Student: This site mixes lysines and acidic residues with exposed aromatic and aliphatic side chains, much of it on loops. How can an antibody satisfy the charges while covering the greasy patches? The target is an IPExxxVDY family protein from Hymenobacteraceae.

Target sequence: MKIIKKYLSNKELEPIHQLLGEHVYMVYSERFRVNINLNLFESSCFSLSSKKGFFNFQTSWIDFDDYEYYQLHIEQTDNPKGIKKSEGGFMLPFSTINITPSSAIVKVELFEDKDEEEWNSEGRELITVKYDSSLLFTQQDEKQFLVGVSETIADLTLFIRDRQSIVEHLEPMKKRLEWK

Starting antibody Fv: VH: EVKLHQSGAELVNPGASVKISCKAPGYTFTGQFIEWVKQRPGHGLEWIGEIQPFFGMTNYNEKFKDKATFTADTSSNTAYMQLSSLTSDDSAVYYCAKLSKTYWGQGTTVTVSS VL: DIELTQSPSSMYASLGERVTITCKASQDIYNSVNWFQQKPGKSPKTLIYHADYLMDGVPSRFSGSGSGQDYSLIISSLEFEDMGIYYCLQGLNDPETFGGGTKLELK

Folding the sequences together gives this model.
């Protein structure tokens, strides 16, 4: 068995430090897909709005000879990346979720997921890729939201306040890091 | 260096109004918040409130809700605070700030004559 | 409103001394405290955010600590340029509220 670890660096996690103690007022995206039964939103990019600017979440497919995974990307910017611009610089149509009332983020937890594959023609080597998959945000009022990668839809998911769906999403995963 | 430029000092009569401007140089996405802070000698710093120009969202400290009014001109990257019904208690230096007070204006002194 | 009680209101210290300024909140603020320095005639400047994260360009002699209701700003070795007034601020709940300030004077 071969284990490959693909974790975010301290630099890539710097935006999480900036979110601690902050309120999220809006979520921006070019478009949301909504699963009403699970209170689940899906998109290629979520931009979380705060007083410190925008916190953008994206995913990209990483494919090597022996393994593959969806890499989570986190970036703090002055402008939301979930809103696209035309060649002329005008904002294209976008969607928002307004957070009212807001509550401060008091804890963030990072979860790793794994993917296991047999990569040789004889099926004799098990390769496990461990990668950072999901961030769970706990607010002062103990409510939670989660941003994560879903291999099933090859996209990002946003869970808001649906504790059962959050627990089910995280159940096969392992907590790797925590910030307060 | 991002600097916020505020309008100049004001000397005003009691009962009048004053409008302070706060201009950001270069770009500002109108979804960024502009905050206002009051400083009187001996009273420290007080948060007045904030405006997010993109949706016109305002949030006022209850102490200032009937005193201050925030507006913004998104085409000029300028935020405004109007102070009404001025009294001697309103004599202070007023600051604007941005990106959770990472950037501050130079301050605008308002003096209410007695 | 969340009250911040800052201590001391003023102090004298010599160059090279370790200085500690405290900020006590009326309730748990979950490290949502910022520290500011204001020099005479100047705008305030943020030094520390979220209790202990240092702003870019702030000298490493500045640090923050604390949790719950009790927070501190620490200057490990005081320099001439550190004279001024220091404020804590809670940003957890609106209205945001500042501590009363600590005037730091050099001997």
């Amino acid at each position: 068995m071969k284990i490959i670890k693909k974790y975010l660096s301290n630099k890539e996690l710097e935006p999480i430090h900036q979110l601690l103690g902050e309120h999220v007022y809006m979520v921006y995206s070019e478009r949301f897909r909504v699963n009403i039964n699970l209170n689940l939103f899906e998109s290629s990019c979520f931009s979380l709005s705060s007083k410190k600017g925008f916190f953008n979440f994206q995913t990209s497919w990483i494919d090597f000879d022996d393994y593959e995974y969806y890499q989570l990307h986190i970036e703090q910017t002055d402008n939301p990346k979930g809103i696209k611009k035309s060649e002329g610089g005008f904002m294209l149509p976008f969607s928002t979720i307004n957070i009212t009332p807001s509550s401060a983020i008091v804890k963030v937890e990072l979860f790793e997921d794994k993917d296991e594959e047999e990569w040789n023609s004889e099926g004799r080597e098990l390769i496990t890729v461990k990668y950072d998959s999901s961030l769970l945000f706990t607010q002062q009022d103990e409510k939670q939201f989660l941003v994560g990668v879903s291999e099933t839809i090859a996209d990002l998911t946003l869970f808001i306040r649906d504790r059962q769906s959050i627990v089910e999403h995280l159940e096969p995963m392992k907590k790797r890091l925590e910030w307060k | 260096e991002v600097k916020l430029h505020q309008s100049g000092a004001e000397l005003v009569n009691p009962g009048a109004s004053v409008k302070i401007s706060c201009k950001a140089p270069g770009y500002t996405f109108t979804g960024q918040f502009i905050e206002w802070v009051k400083q009187r000698p001996g009273h420290g710093l007080e948060w007045i409130g904030e405006i997010q120009p993109f949706f016109g969202m305002t949030n006022y400290n209850e102490k200032f809700k009937d005193k201050a009014t925030f507006t913004a001109d998104t085409s000029s990257n300028t935020a405004y605070m109007q102070l009404s019904s001025l009294t001697s208690d309103d004599s202070a230096v007023y600051y604007c700030a941005k990106l959770s007070k990472t950037y501050w204006g130079q301050g605008t002194t308002v003096t209410v004559s007695s | 409103d969340i009250e911040l009680t800052q201590s001391p209101s003023s102090m004298y210290a010599s160059l090279g001394e370790r200085v500690t300024i405290t900020c006590k909140a009326s309730q748990d603020i979950y490290n949502s405290v910022n520290w500011f320095q204001q020099k005479p005639g100047k705008s305030p400047k943020t030094l520390i955010y979220h209790a202990d994260y240092l702003m870019d360009g702030v000298p490493s002699r500045f640090s923050g600590s604390g949790s719950g209701q009790d927070y501190s700003l620490i200057i490990s070795s005081l320099e001439f340029e550190d004279m001024g007034i220091y404020y804590c601020l809670q940003g957890l709940n609106d209205p945001e509220t500042f501590g009363g300030g600590t005037k730091l004077e050099l001997k």

Tutor: All structures and binding effects here are computed predictions, with no experimental measurements behind them. H: and L: mark the antibody's heavy and light chains, each numbered sequentially, and unprefixed residues are the target's. Each trial edits the template, the best design so far. Initially, H:E50, L:D94 and L:E96 form salt bridges with K51, while aromatic side chains cover surrounding patches.

Student: What does trial 1 do with H:T28N and H:F33W in CDR-H1?

Tutor: Predicted affinity falls sharply. H:T28 has no stable contact, while H:F33 lies against Y25 and K51. The variant has no reliable binding pose, so its contacts cannot explain the loss.

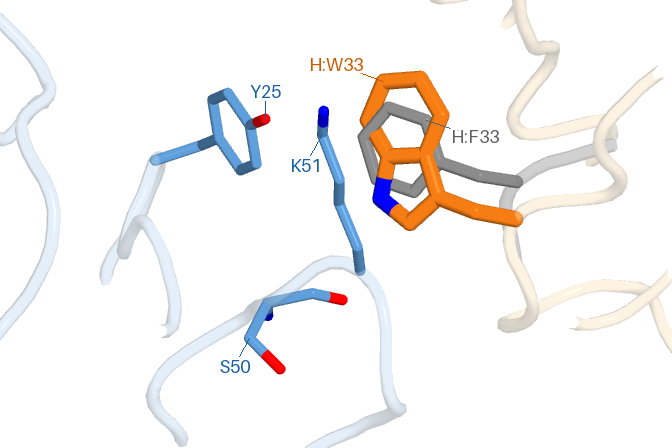
H:F33W near Y25, S50 and K51, with the old side chain gray, the new one orange and target residues blue. Here and below, any dashes link polar atoms that lie close in one sampled model; some don't hold up in repeat predictions, and the text doesn't count them.

Student: And trial 2, with H:F33W, L:S32N and L:L92N?

Tutor: A large predicted loss, again without a dependable pose. L:S32 grazes G21, while L:L92 rests on A104 and Q140 and hydrogen-bonds to H23 through its backbone. Asparagine could keep that bond but offers less nonpolar surface.

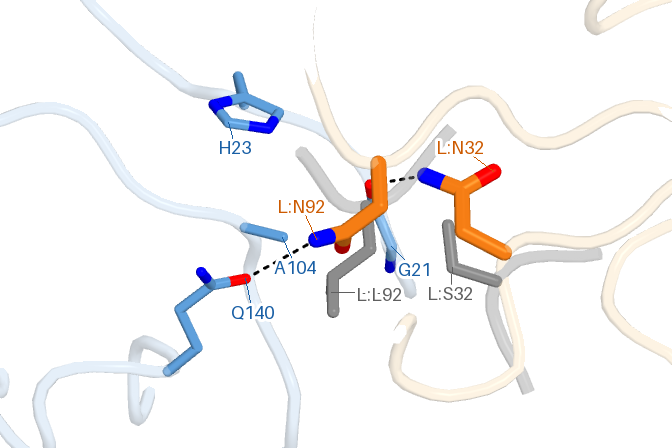
L:L92N and L:S32N beside G21, H23, A104 and Q140.

Student: Trial 3 combines H:Y27F, H:G31T and L:L92S.

Tutor: That is predicted to be severely damaging. H:Y27 has no lasting contact, and H:G31 only brushes F54. Serine may be too small to replace leucine's packing in CDR-L3, but the pose is uncertain and no edit is isolated.

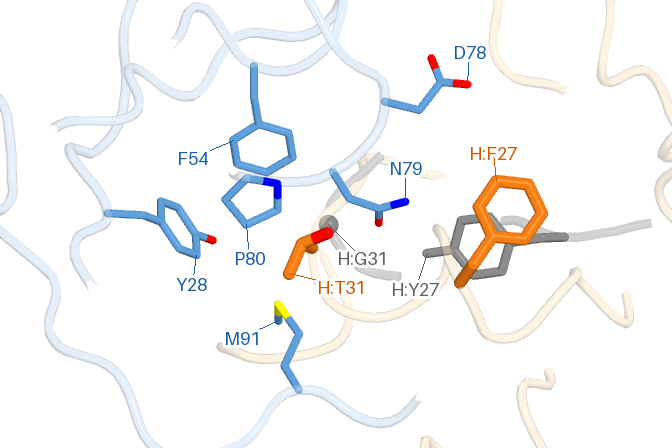
H:G31T and H:Y27F near F54, D78, N79 and P80.

Student: What about L:S32D, L:G91A and L:N93T in trial 4?

Tutor: Predicted affinity falls steeply, and no convincing pose emerges. The original residues lightly touch G21, H23 and Q140 between them. Added charge or bulk might fit poorly there.

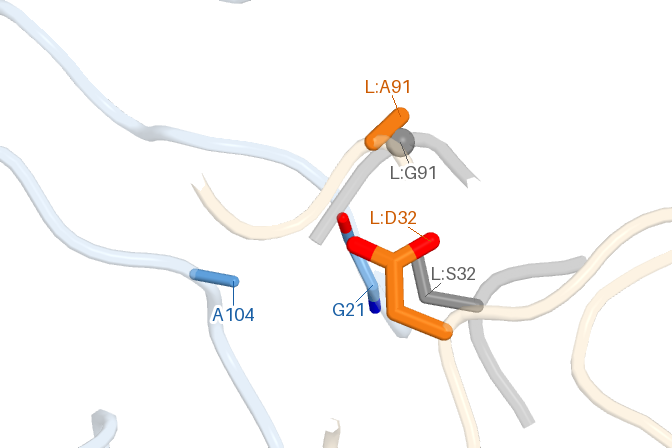
L:G91A and L:S32D beside G21 and A104.

Student: Trial 5 brings L:S32H, L:Y49L and L:G91Y.

Tutor: These are predicted to be strongly deleterious, leaving the pose unresolved. The framework residue L:Y49 lies against helical H17 and Q18 and hydrogen-bonds to Q18, which leucine's side chain cannot do. The new rings may also crowd G21.

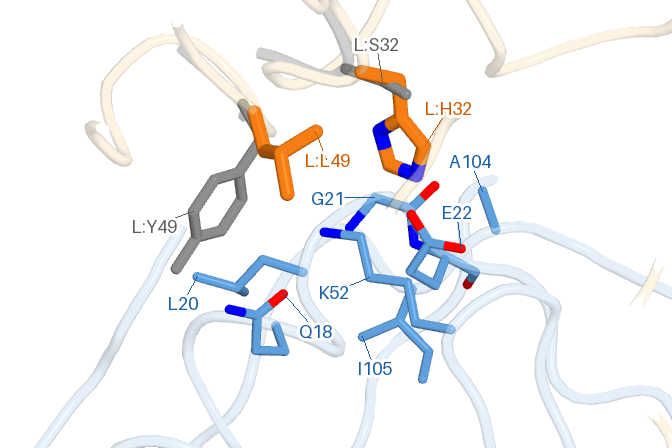
L:Y49L and L:S32H, overlaid on the template's pose, near Q18, L20, G21 and E22.

Student: How do H:Q32S, H:Q52F and L:L92N fare in trial 6?

Tutor: They give a large predicted loss and no trustworthy pose. H:Q32 hydrogen-bonds to the D78 backbone, perhaps beyond serine's reach, and H:Q52 skims Y28. Every variant replacing L:L92 so far does badly, though always alongside other edits.

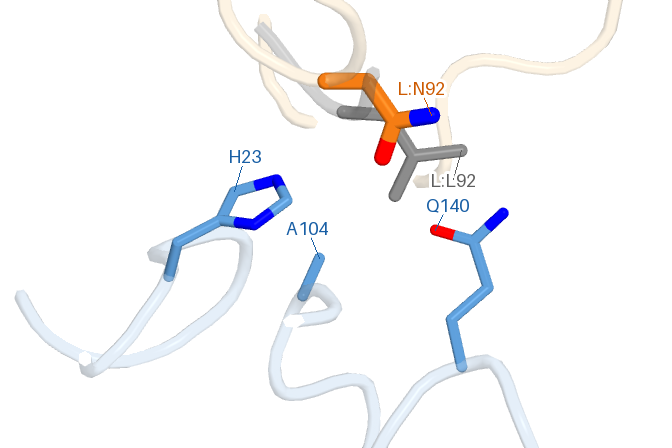
L:L92N beside H23, A104 and Q140.

Student: Trial 7 tries H:F33L and H:F55I.

Tutor: Predicted affinity falls a long way. H:F33 covers Y25 and K51, and H:F55 in CDR-H2 covers M26 and Y28. Branched side chains may match these strand surfaces less well than flat rings, though no firm pose confirms it.

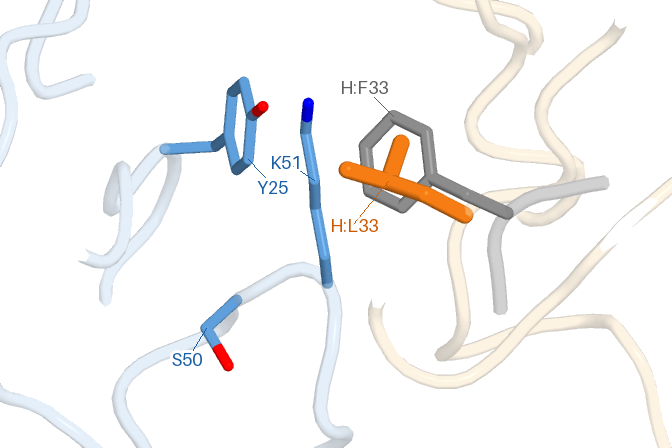
H:F33L near Y25, S50 and K51.

Student: And H:F33S with H:F54V in trial 8?

Tutor: The pair is predicted to be very damaging, with no settled pose. H:F54 normally meets F94, so shrinking both residues plausibly leaves aromatic target surface uncovered.

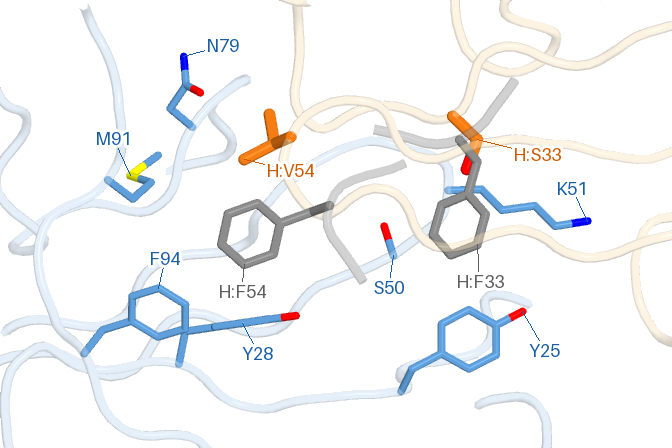
H:F33S and H:F54V near Y25, K51, M91 and F94.

Student: Trial 9 has H:Y27H, H:F33Y and L:S32Q.

Tutor: The predicted loss is large. Tyrosine keeps a ring for Y25 and K51 but adds a hydroxyl, and glutamine adds length near G21. Without a credible pose, the cause stays unclear.

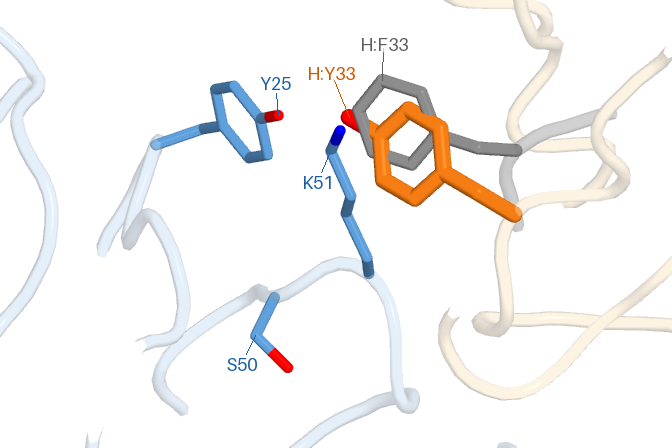
H:F33Y near Y25, S50 and K51.

Student: What follows from H:G31S and L:Y49L in trial 10?

Tutor: Predicted affinity falls heavily, and the pose is unreliable. Losing the tyrosine's bond to Q18 is again a suspect, but the polar serine near F54 could contribute.

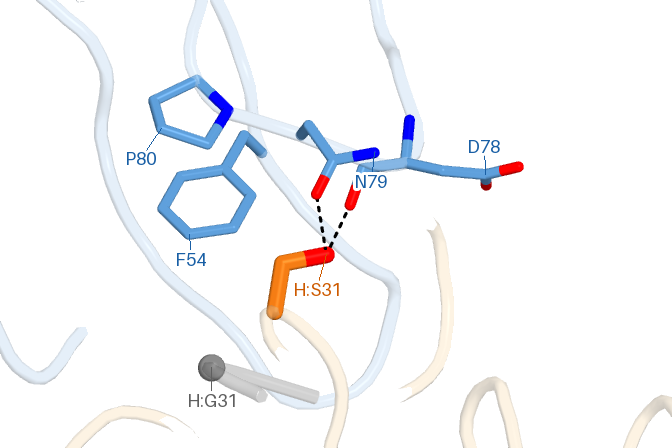
H:G31S near F54, D78, N79 and P80.

Student: Trial 11 makes L:H50Y and L:Y53F in CDR-L2.

Tutor: They are predicted to be neutral, so the starting design remains the template. L:Y50 keeps L20 and adds G21, but loses histidine's packing and backbone hydrogen bond with K180. L:F53 keeps H17 and adds L20. Elsewhere, H:F54 gains F54 and P80, H:F33 gains a backbone bond with K51, and L:Y49 loses packing on Q18. These shifts may roughly cancel.

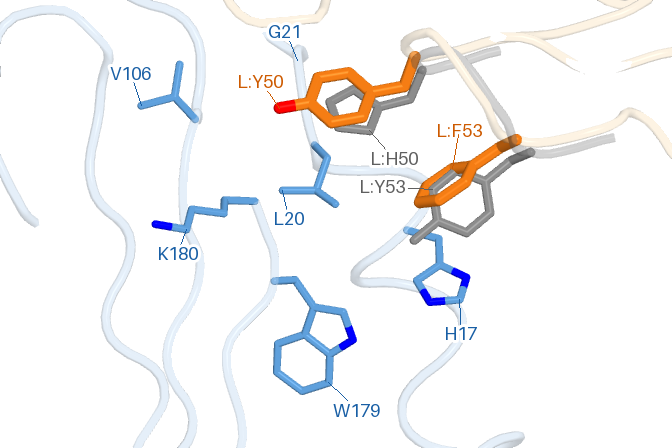
L:H50Y and L:Y53F near H17, L20, G21 and K180.

Student: What about H:Q32L, H:F33W and H:L99G in trial 12?

Tutor: Predicted affinity rises, and this becomes the template. H:L32 trades the bond to D78's backbone for packing on K52, whose stalk is nonpolar. H:W33 lies on Y25 and K51, as phenylalanine does. In CDR-H3, H:G99 still grazes K51 and K52, but no longer G53 or D78. Tryptophan features in two earlier predicted losses, so context seems to matter: perhaps removing H:L99's side chain makes room for it.

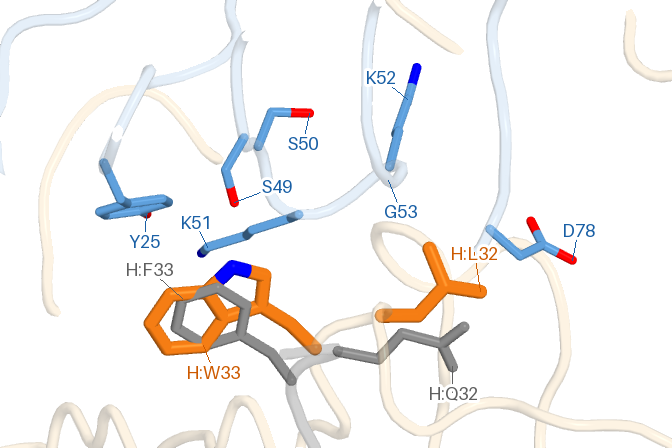
H:F33W and H:Q32L near Y25, K51, K52 and D78.

Student: Trial 13 introduces H:Q52Y and L:Y30E.

Tutor: That is predicted to be highly deleterious, with no secure pose. H:Q52 has no persistent contact in this template, whereas L:Y30 covers V106 and Q140. A carboxylate probably suits valine poorly, although the added tyrosine could also crowd the interface.

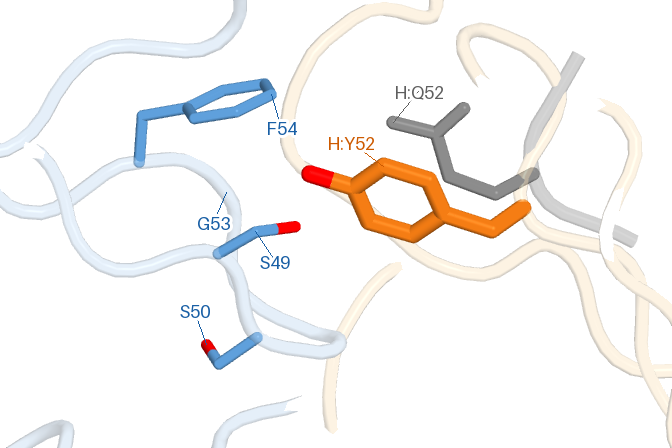
H:Q52Y, overlaid on the template's pose, near S49, S50, G53 and F54.

Student: And trial 14, with H:T28N, H:G31F and L:A51T?

Tutor: A predicted gain, and all three edits are carried forward. Where glycine only brushes G53, F54 and D78, H:F31 settles against F54 and M91, and H:F54 now packs against F94. H:N28 grazes N79, where threonine grazes both D78 and N79, and L:T51, like alanine, makes no stable contact. Filling a hydrophobic patch is the likeliest explanation, though the phenylalanine is never tested alone.

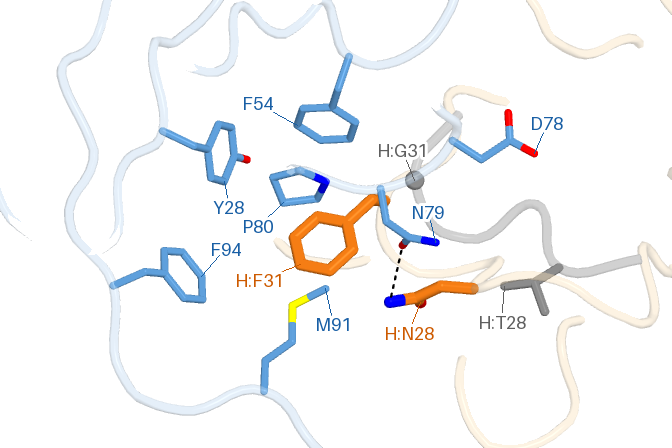
H:G31F and H:T28N near F54, N79, M91 and F94.

Student: Trial 15 makes H:I34T and H:E50A.

Tutor: These are predicted to be advantageous, and both join the template. Neither isoleucine nor threonine makes steady target contact. H:A50 gives up the salt bridge to K51 and scarcely reaches it, but H:E35 now lies against that lysine and pairs with its charge. Perhaps fewer crowded carboxylates serve K51 better. H:F29 also gains D78 and H:F31 gains P80, while H:Y27 leaves D78 and L:N31 loses a bond to the K180 backbone.

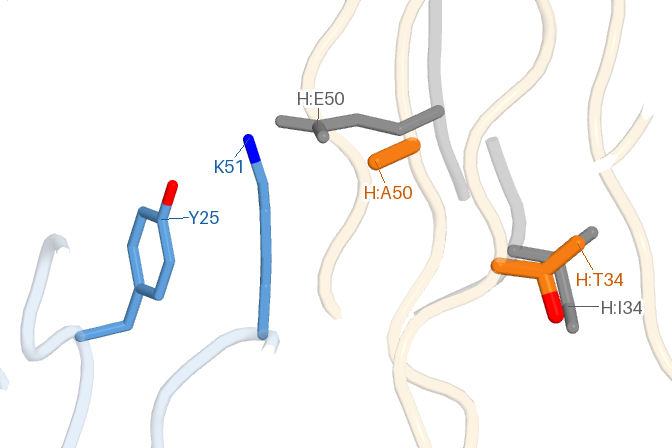
H:E50A and H:I34T near Y25 and K51.

Student: What happens with H:N28L, H:L32Y and H:G99S in trial 16?

Tutor: Predicted affinity falls sharply, so the template stays. H:L32 by now rests on D78; tyrosine adds hydrogen bonds to it and reaches G53 and F54. H:S99, like glycine, grazes K51 and K52. However, H:L28 loses the backbone-mediated bond to N79, and the pose shifts. Despite new contacts with Y28, G21 and H17, H:E35 loses its packing on K51, H:F29 on D78, and H:F54 on I83. The extra bulk may displace the binder.

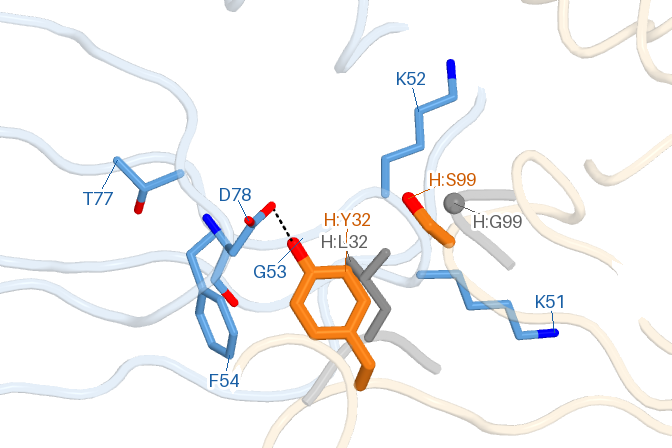
H:L32Y and H:G99S near K51, K52, G53, F54 and D78.

Student: Which design is best overall?

Tutor: The one from trial 15, with a large predicted gain over the start and a confidently modelled interface. It carries H:T28N, H:G31F, H:Q32L, H:F33W, H:I34T, H:E50A, H:L99G and L:A51T.

Final sequence: VH: EVKLHQSGAELVNPGASVKISCKAPGYNFTFLWTEWVKQRPGHGLEWIGAIQPFFGMTNYNEKFKDKATFTADTSSNTAYMQLSSLTSDDSAVYYCAKGSKTYWGQGTTVTVSS VL: DIELTQSPSSMYASLGERVTITCKASQDIYNSVNWFQQKPGKSPKTLIYHTDYLMDGVPSRFSGSGSGQDYSLIISSLEFEDMGIYYCLQGLNDPETFGGGTKLELK

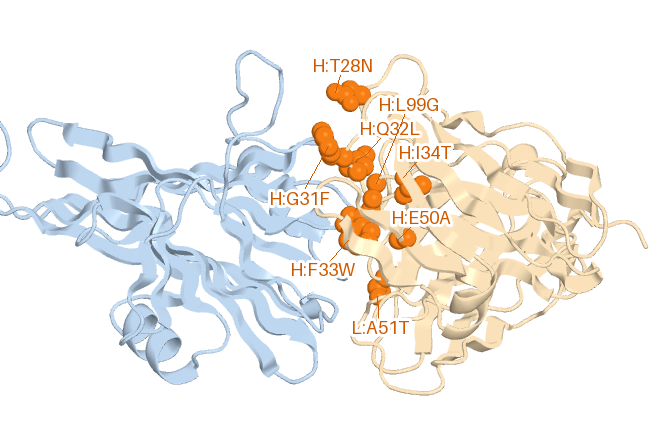
The whole final complex, with the target pale blue, the binder pale orange and side chains differing from the start as orange spheres.

Student: So what does this target want from a binder?

Tutor: The predictions favor surrounding K51 with the aromatic H:W33, the acidic H:E35 and L:E96, and a backbone bond from H:S100. They favor nonpolar H:L32 and small residues at H:50 and H:99 nearby. The hydrophobic surface around M26, Y28, F54, P80, M91 and F94 suits the rings of H:F31, H:F54 and H:F55. On the light chain, they favor L:Y30 on V106, L:Y49 bonding to Q18, L:L92 by H23 and Q140, and rings at L:50 and L:53 against H17 and L20.

They disfavor stripping the heavy-chain rings or those at L:30 and L:49, enlarging L:S32 or L:G91, making L:L92 polar, and adding hydrogen bonds at the expense of the overall fit. Every trial combines edits, so these preferences are inferences that depend on the neighboring residues.